Student: How does a nanobody grip a site made mostly of loops, where acidic side chains and exposed backbone mingle with a few hydrophobic residues? The target is a cupin domain-containing protein.

Target sequence: MKTMHEGLQLFSIGATQAQITEAYAPVNLAVFDGFAVRLGKFQGEFERWHAHDHEDETFIVLEGAITFQTEIGDFHLTPGQGITIPKGLQHCPRANETGPMPLALILEKVETKRLGDG

Starting nanobody: DVQLVESGGGLVQAGGSLRLSCAASGFTFSDYFMYWGRQAPGKGREWVSGINAGGRYTYYADSVKGRFTISRDNAKNTLYLQMNNLKPEDTALYYCARGRRRRGGSPYWGQGTQVTVSS

Modelled complex:
Amino acid sequence: MKTMHEGLQLFSIGATQAQITEAYAPVNLAVFDGFAVRLGKFQGEFERWHAHDHEDETFIVLEGAITFQTEIGDFHLTPGQGITIPKGLQHCPRANETGPMPLALILEKVETKRLGDG
Amino acid sequence: DVQLVESGGGLVQAGGSLRLSCAASGFTFSDYFMYWGRQAPGKGREWVSGINAGGRYTYYADSVKGRFTISRDNAKNTLYLQMNNLKPEDTALYYCARGRRRRGGSPYWGQGTQVTVSS
Repeated sequence: MKTMHEGLQLFSIGATQAQITEAYAPVNLAVFDGFAVRLGKFQGEFERWHAHDHEDETFIVLEGAITFQTEIGDFHLTPGQGITIPKGLQHCPRANETGPMPLALILEKVETKRLGDG
Repeated sequence: DVQLVESGGGLVQAGGSLRLSCAASGFTFSDYFMYWGRQAPGKGREWVSGINAGGRYTYYADSVKGRFTISRDNAKNTLYLQMNNLKPEDTALYYCARGRRRRGGSPYWGQGTQVTVSS
């Protein structure tokens, strides 16, 4: 994923989310020191269970509700709640199949692969 | 049929050690995340420790970090929990569990082995 360059960066969650039309297609809000602040919408179940070999991921729910299915159980998050998925743990986000798509921030290294390492 | 059979529980003094084993059969053990849970009398189930299918990643509840060590032997289809520096609050029925591998699956649990830590 192409990231923003160093320097002063202004962004708006509101403006950016208006441009997101597809679930599970996050966009960068900012990139700093090798980390990305990404914004994403969620709908239905993510396409596969996955894990990241070298990256933790943090999700912070901003709108709606998102369920994080993991090998150790399901975690149901609402606005203001977050979860850090540690490296190595298989997981698969899930949200409502229809209607307004939940919105979350995703904090991770810029190189983190959307579909995981395996 | 899937079977998980725990052993190694017992009565131990505070500060002591126990090693739990979980013998697995009826499934491809090496394909599954495995974990230990516990339930004290009158309390809900508490997640204790987990290990991924290959054994590379281990995970611990804060209450047991530094005292408990999970391991697995995929050649012997056995999950282990080494419990050191045991405390009375560790008293519980300990059970091993098979994590789910795909969406919609449920964990499978063994019957458990009792650990009782006296002061």

Tutor: It has to cover the nonpolar surface while giving polar groups partners. Binder F33 and framework W47 lie against target I72, two CDR2 tyrosines hydrogen-bond to loop backbone, and CDR3's R100 and R103 form salt bridges with target D74 and E45, respectively. Numbering is sequential along each chain, not an antibody scheme. All structures and outcomes here come from computation rather than experiment.

Student: What does Y59I do in CDR2?

Tutor: It is predicted to destabilize the complex. Y59 rests on target P86 and hydrogen-bonds to the backbone of K87 and L89. Isoleucine's side chain cannot form such bonds, though the mutant's pose is too uncertain to read.

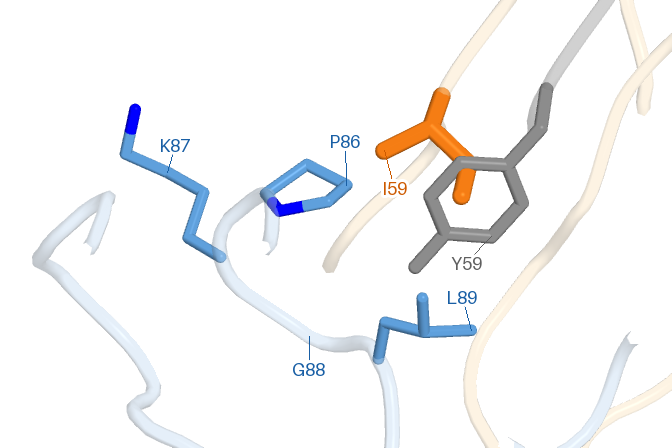
Y59I beside target P86, K87, G88 and L89, with the old side chain gray, the new orange and target residues blue. Here and below, any dashes link polar atoms that lie close in one sampled model; the text counts only contacts that most of the models share.

Student: And S30G in CDR1, with G99A and R102G in CDR3?

Tutor: Together they are expected to reduce affinity. S30 has no consistent contact, while G99 and R102 only graze target E71 and W49. With no reliable mutant pose, the contacts leave this unexplained.

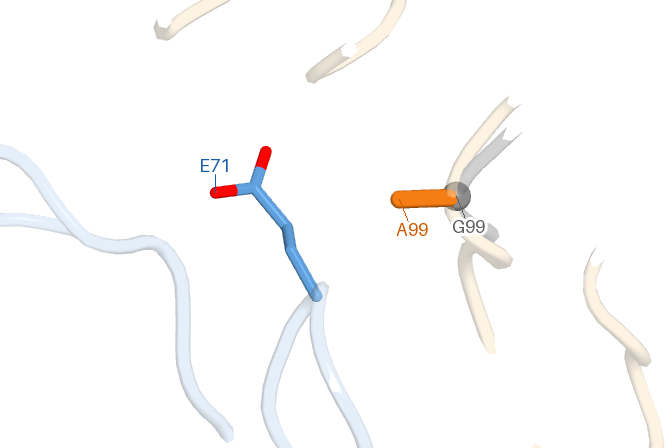
G99A beside target E71.

Student: What about Y57K in CDR2?

Tutor: That is predicted to be deleterious. Y57 hydrogen-bonds to target D53's backbone and lies against K87 and G88. Lysine's placement is uncertain, but it removes the ring and may bring like charge near K87.

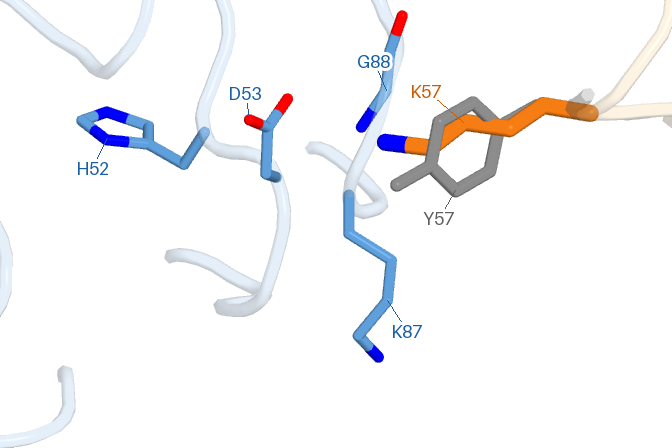
Y57K overlaid on the earlier pose, near target D53, K87 and G88.

Student: Suppose CDR2 takes N52S, G54D and R56T?

Tutor: Affinity is expected to fall. N52 brushes target G88, R56 brushes D53 and H54, and G54 has no regular partner. No dependable pose emerges; perhaps a more negative loop suits this acidic site poorly.

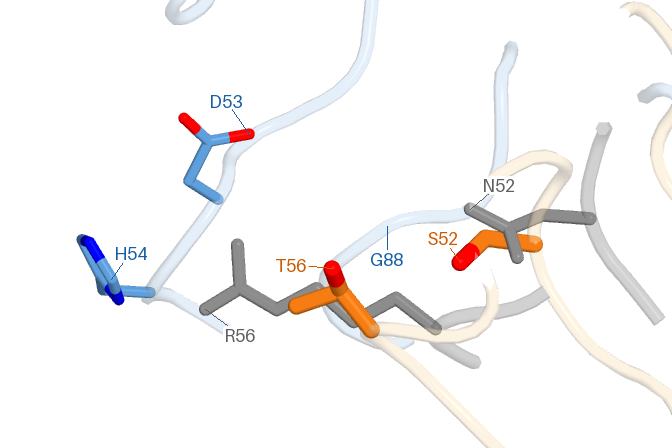
R56T and N52S near target D53, H54 and G88.

Student: How does Y59F fare?

Tutor: It is predicted to destabilize the complex. Phenylalanine keeps the ring that meets target P86 but lacks the hydroxyl. Although the pose is unsettled, this suggests that the bonds to target K87 and L89 matter.

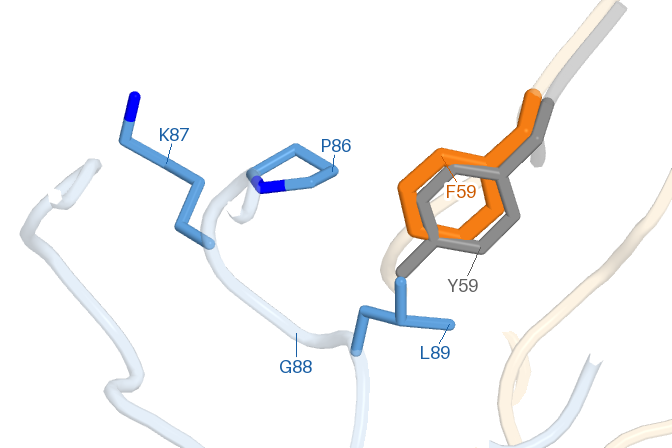
Y59F beside target P86, K87, G88 and L89.

Student: What of N52F, R56I and Y57W?

Tutor: The combination is predicted to be deleterious, with no trustworthy pose. Two lightly touching polar residues turn hydrophobic, and tryptophan may not reproduce Y57's bond to target D53. Their effects cannot be separated.

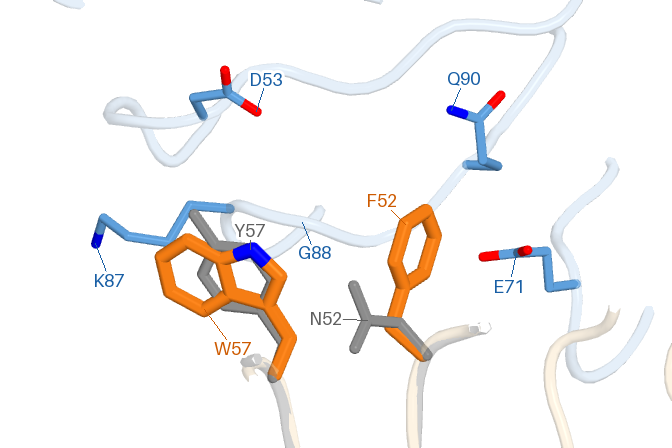
N52F and Y57W overlaid on the earlier pose, near target D53, K87 and G88.

Student: And N52D alone?

Tutor: It is expected to reduce affinity. Asparagine only skims target G88, and aspartate cannot be placed reliably. Since their shapes are similar, the added charge or lost hydrogen-bond donor may be responsible.

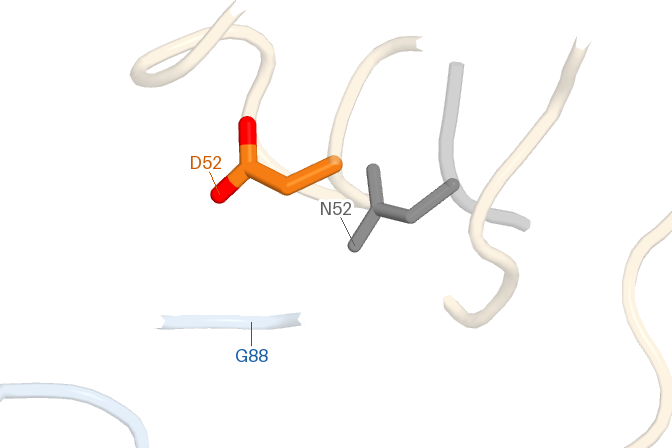
N52D beside target G88.

Student: What happens with F33W, R56D and R100Q, one in each CDR?

Tutor: They are predicted to destabilize the complex. F33 nestles against target E71, I72 and L89, while R100 leans on W49 and pairs with D74. The new arrangement is unclear; crowding by tryptophan or repulsion between binder D56 and target D53 could contribute.

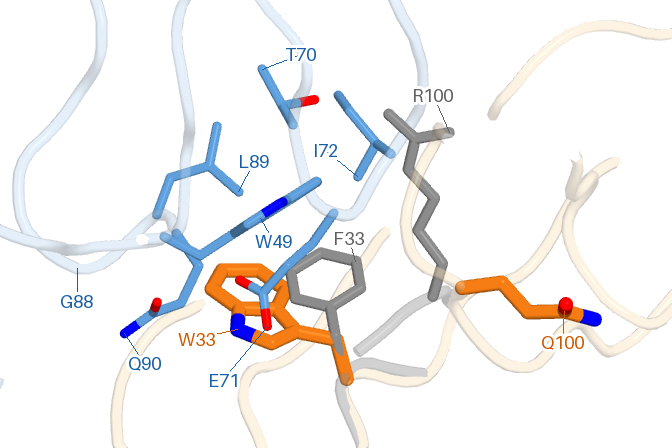
F33W and R100Q overlaid on the earlier pose, near target W49, E71, I72 and L89.

Student: How about R56T, R101G and R102G?

Tutor: This mutant is predicted to be neutral, so the starting design remains the running best. None of these arginines has more than a glancing contact, which may make them dispensable, although the mutant's pose is uncertain.

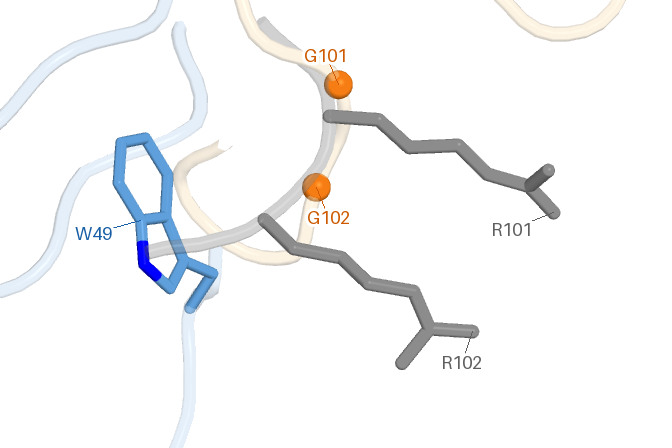
R102G and R101G overlaid on the earlier pose, near target W49.

Student: What does Y59T give?

Tutor: An expected reduction in affinity, without a clear pose. Threonine has a hydroxyl, but is probably too short to reach the backbone of target K87 and L89 as tyrosine does.

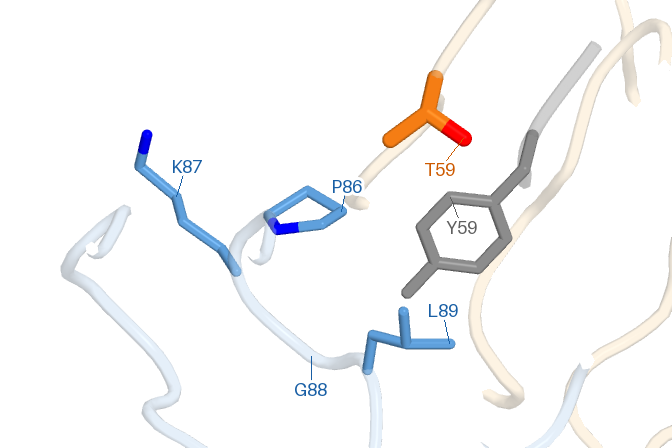
Y59T beside target P86, K87, G88 and L89.

Student: And R100Q, R102G and P107I in CDR3?

Tutor: They are expected to enhance affinity, and all three enter the running best. Q100 replaces the salt bridge to target D74 with a hydrogen bond, retains W49, and fits against T70, E71 and G73. It also hydrogen-bonds to T70's backbone, and its own backbone bonds to E71's. An amide both donates and accepts, which may suit this exposed stretch of chain. I107 reaches target I72, where proline had no lasting contact, while position 102 still just grazes W49. This mutant alone cannot apportion the credit.

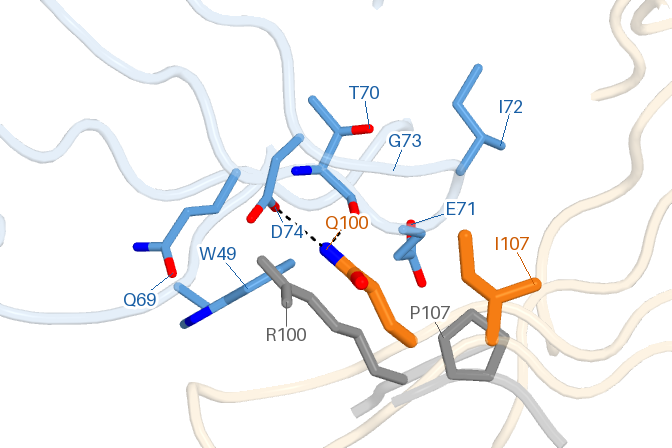
R100Q and P107I near target W49, T70, E71, I72 and D74.

Student: On that background, what does G99I do?

Tutor: It is predicted to be strongly deleterious. Glycine scarcely touches target E71, and isoleucine's position is unresolved. A branched side chain might crowd the interface or distort the backbone beside binder Q100.

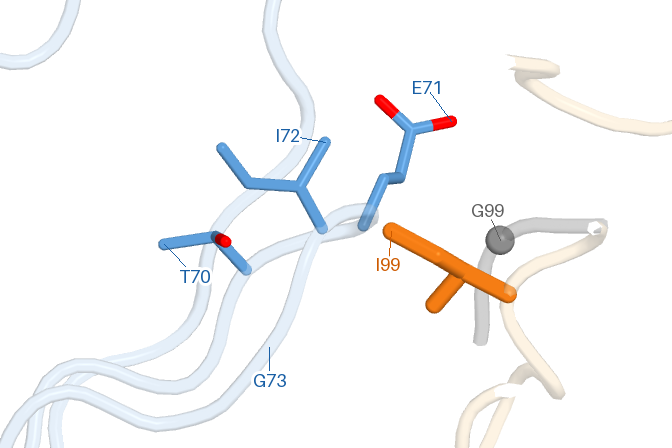
G99I overlaid on the earlier pose, near target T70, E71, I72 and G73.

Student: What about Y57D?

Tutor: Affinity is expected to drop sharply. In the running best, Y57 rests against target D53 as well as K87 and G88, keeping its backbone bond. The mutant has no convincing pose, but aspartate is short and could repel D53.

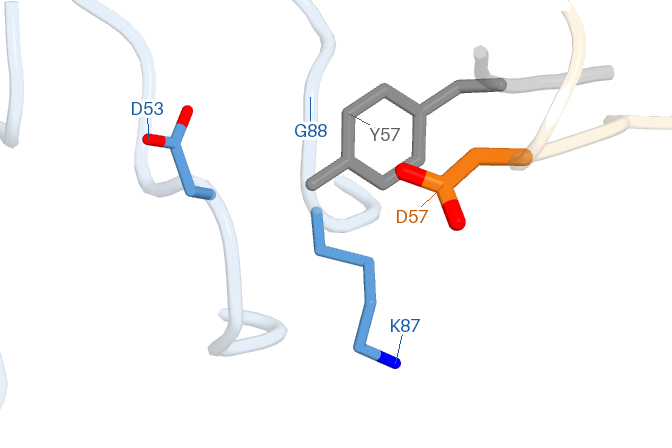
Y57D beside target D53, K87 and G88.

Student: And Y35M in CDR1?

Tutor: It is predicted to stabilize the complex greatly, and joins the running best. Both tyrosine and methionine contact target I72, so the contacts do not explain the gain. Possibly the slimmer, flexible chain fits that hydrophobic residue more comfortably.

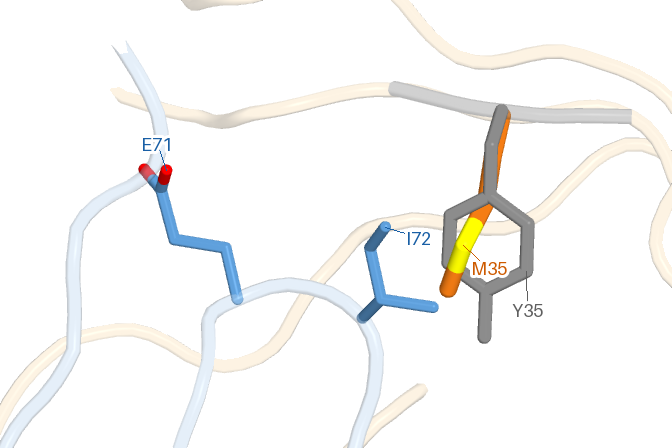
Y35M beside target E71 and I72.

Student: What follows from the reversion Q100R?

Tutor: It is expected to reduce affinity, so glutamine stays. Arginine regains the salt bridge with target D74, touches W49, hydrogen-bonds to Q69 and keeps the E71 backbone bond. However, it loses the T70 backbone bond and the G73 contact. Here, close fit to the backbone seems worth more than charge pairing.

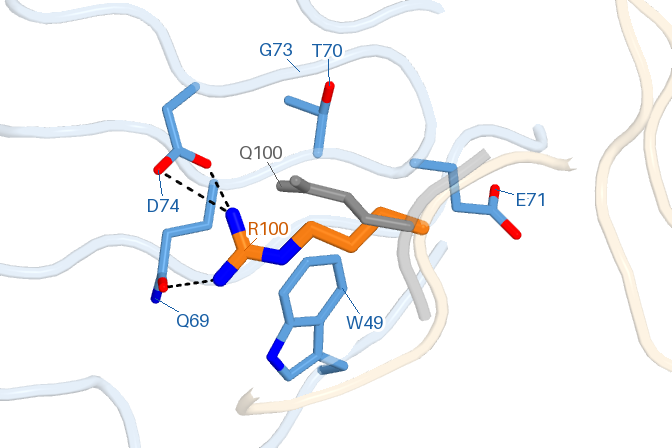
Q100R near target W49, Q69, T70, E71, G73 and D74.

Student: How do Y57K, Y59I and I107T fare together?

Tutor: They are predicted to destabilize the complex severely, leaving no reliable pose. Both tyrosines that bond to target backbone disappear, and each of those mutations was unfavorable alone. I107 by now only brushes target I72 and G73, and threonine's share is unknown.

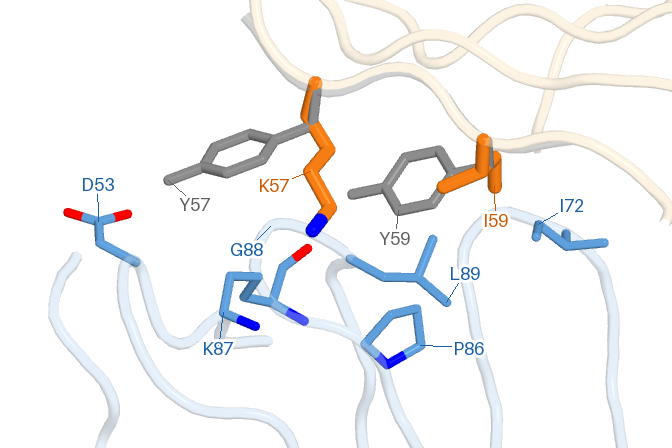
Y57K and Y59I overlaid on the earlier pose, near target D53, P86, K87 and L89.

Student: And F33K in CDR1?

Tutor: That is predicted to be highly deleterious. Phenylalanine covers target E71, I72 and L89. Lysine's placement is unknown, but any attraction to E71 probably cannot repay losing the ring and putting a charge against two hydrophobic residues.

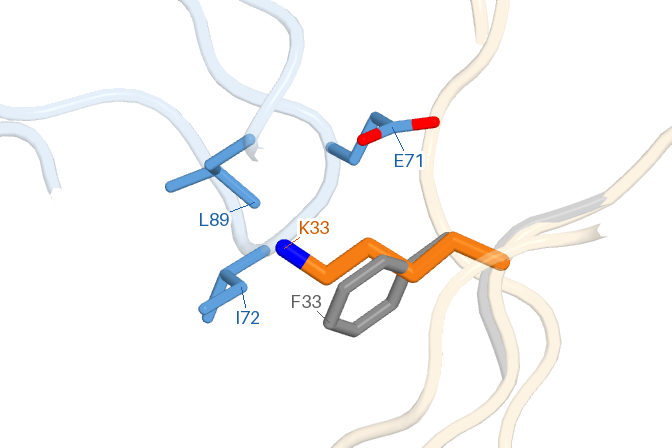
F33K overlaid on the earlier pose, near target E71, I72 and L89.

Student: Which design is best overall?

Tutor: The one carrying Y35M, R100Q, R102G and P107I. Its expected affinity is far above the starting design's, though confidence in its modelled interface is only moderate.

Final sequence: DVQLVESGGGLVQAGGSLRLSCAASGFTFSDYFMMWGRQAPGKGREWVSGINAGGRYTYYADSVKGRFTISRDNAKNTLYLQMNNLKPEDTALYYCARGQRGRGGSIYWGQGTQVTVSS

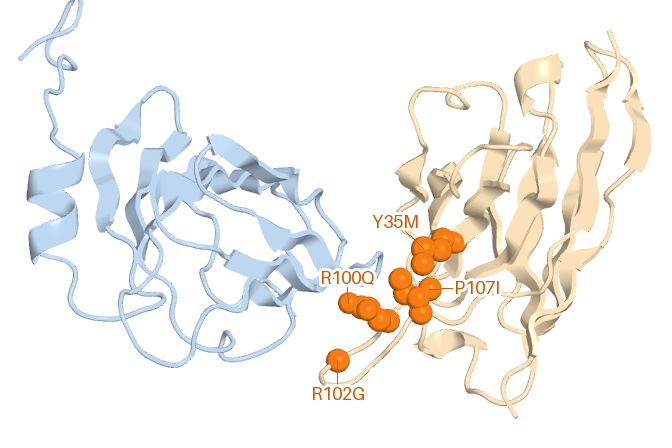
The whole final complex, with the target pale blue, the binder pale orange and side chains that differ from the start as orange spheres.

Student: So what does this target want from a binder?

Tutor: The predictions favor nonpolar cover for target I72, from binder F33, M35 and W47, plus hydrogen bonds to target backbone. For those bonds they favor tyrosines at binder positions 57 and 59, combining ring, reach and hydroxyl, and glutamine over arginine at 100. Binder R103 keeps its salt bridge to target E45, though neither it nor W47 is tested by mutation.

They disfavor replacing either tyrosine, adding bulk at binder G99, or introducing lysine at 33 or aspartate at 52. Despite the site's acidity, extra positive charge appears to count for less than close packing and well-placed hydrogen bonds.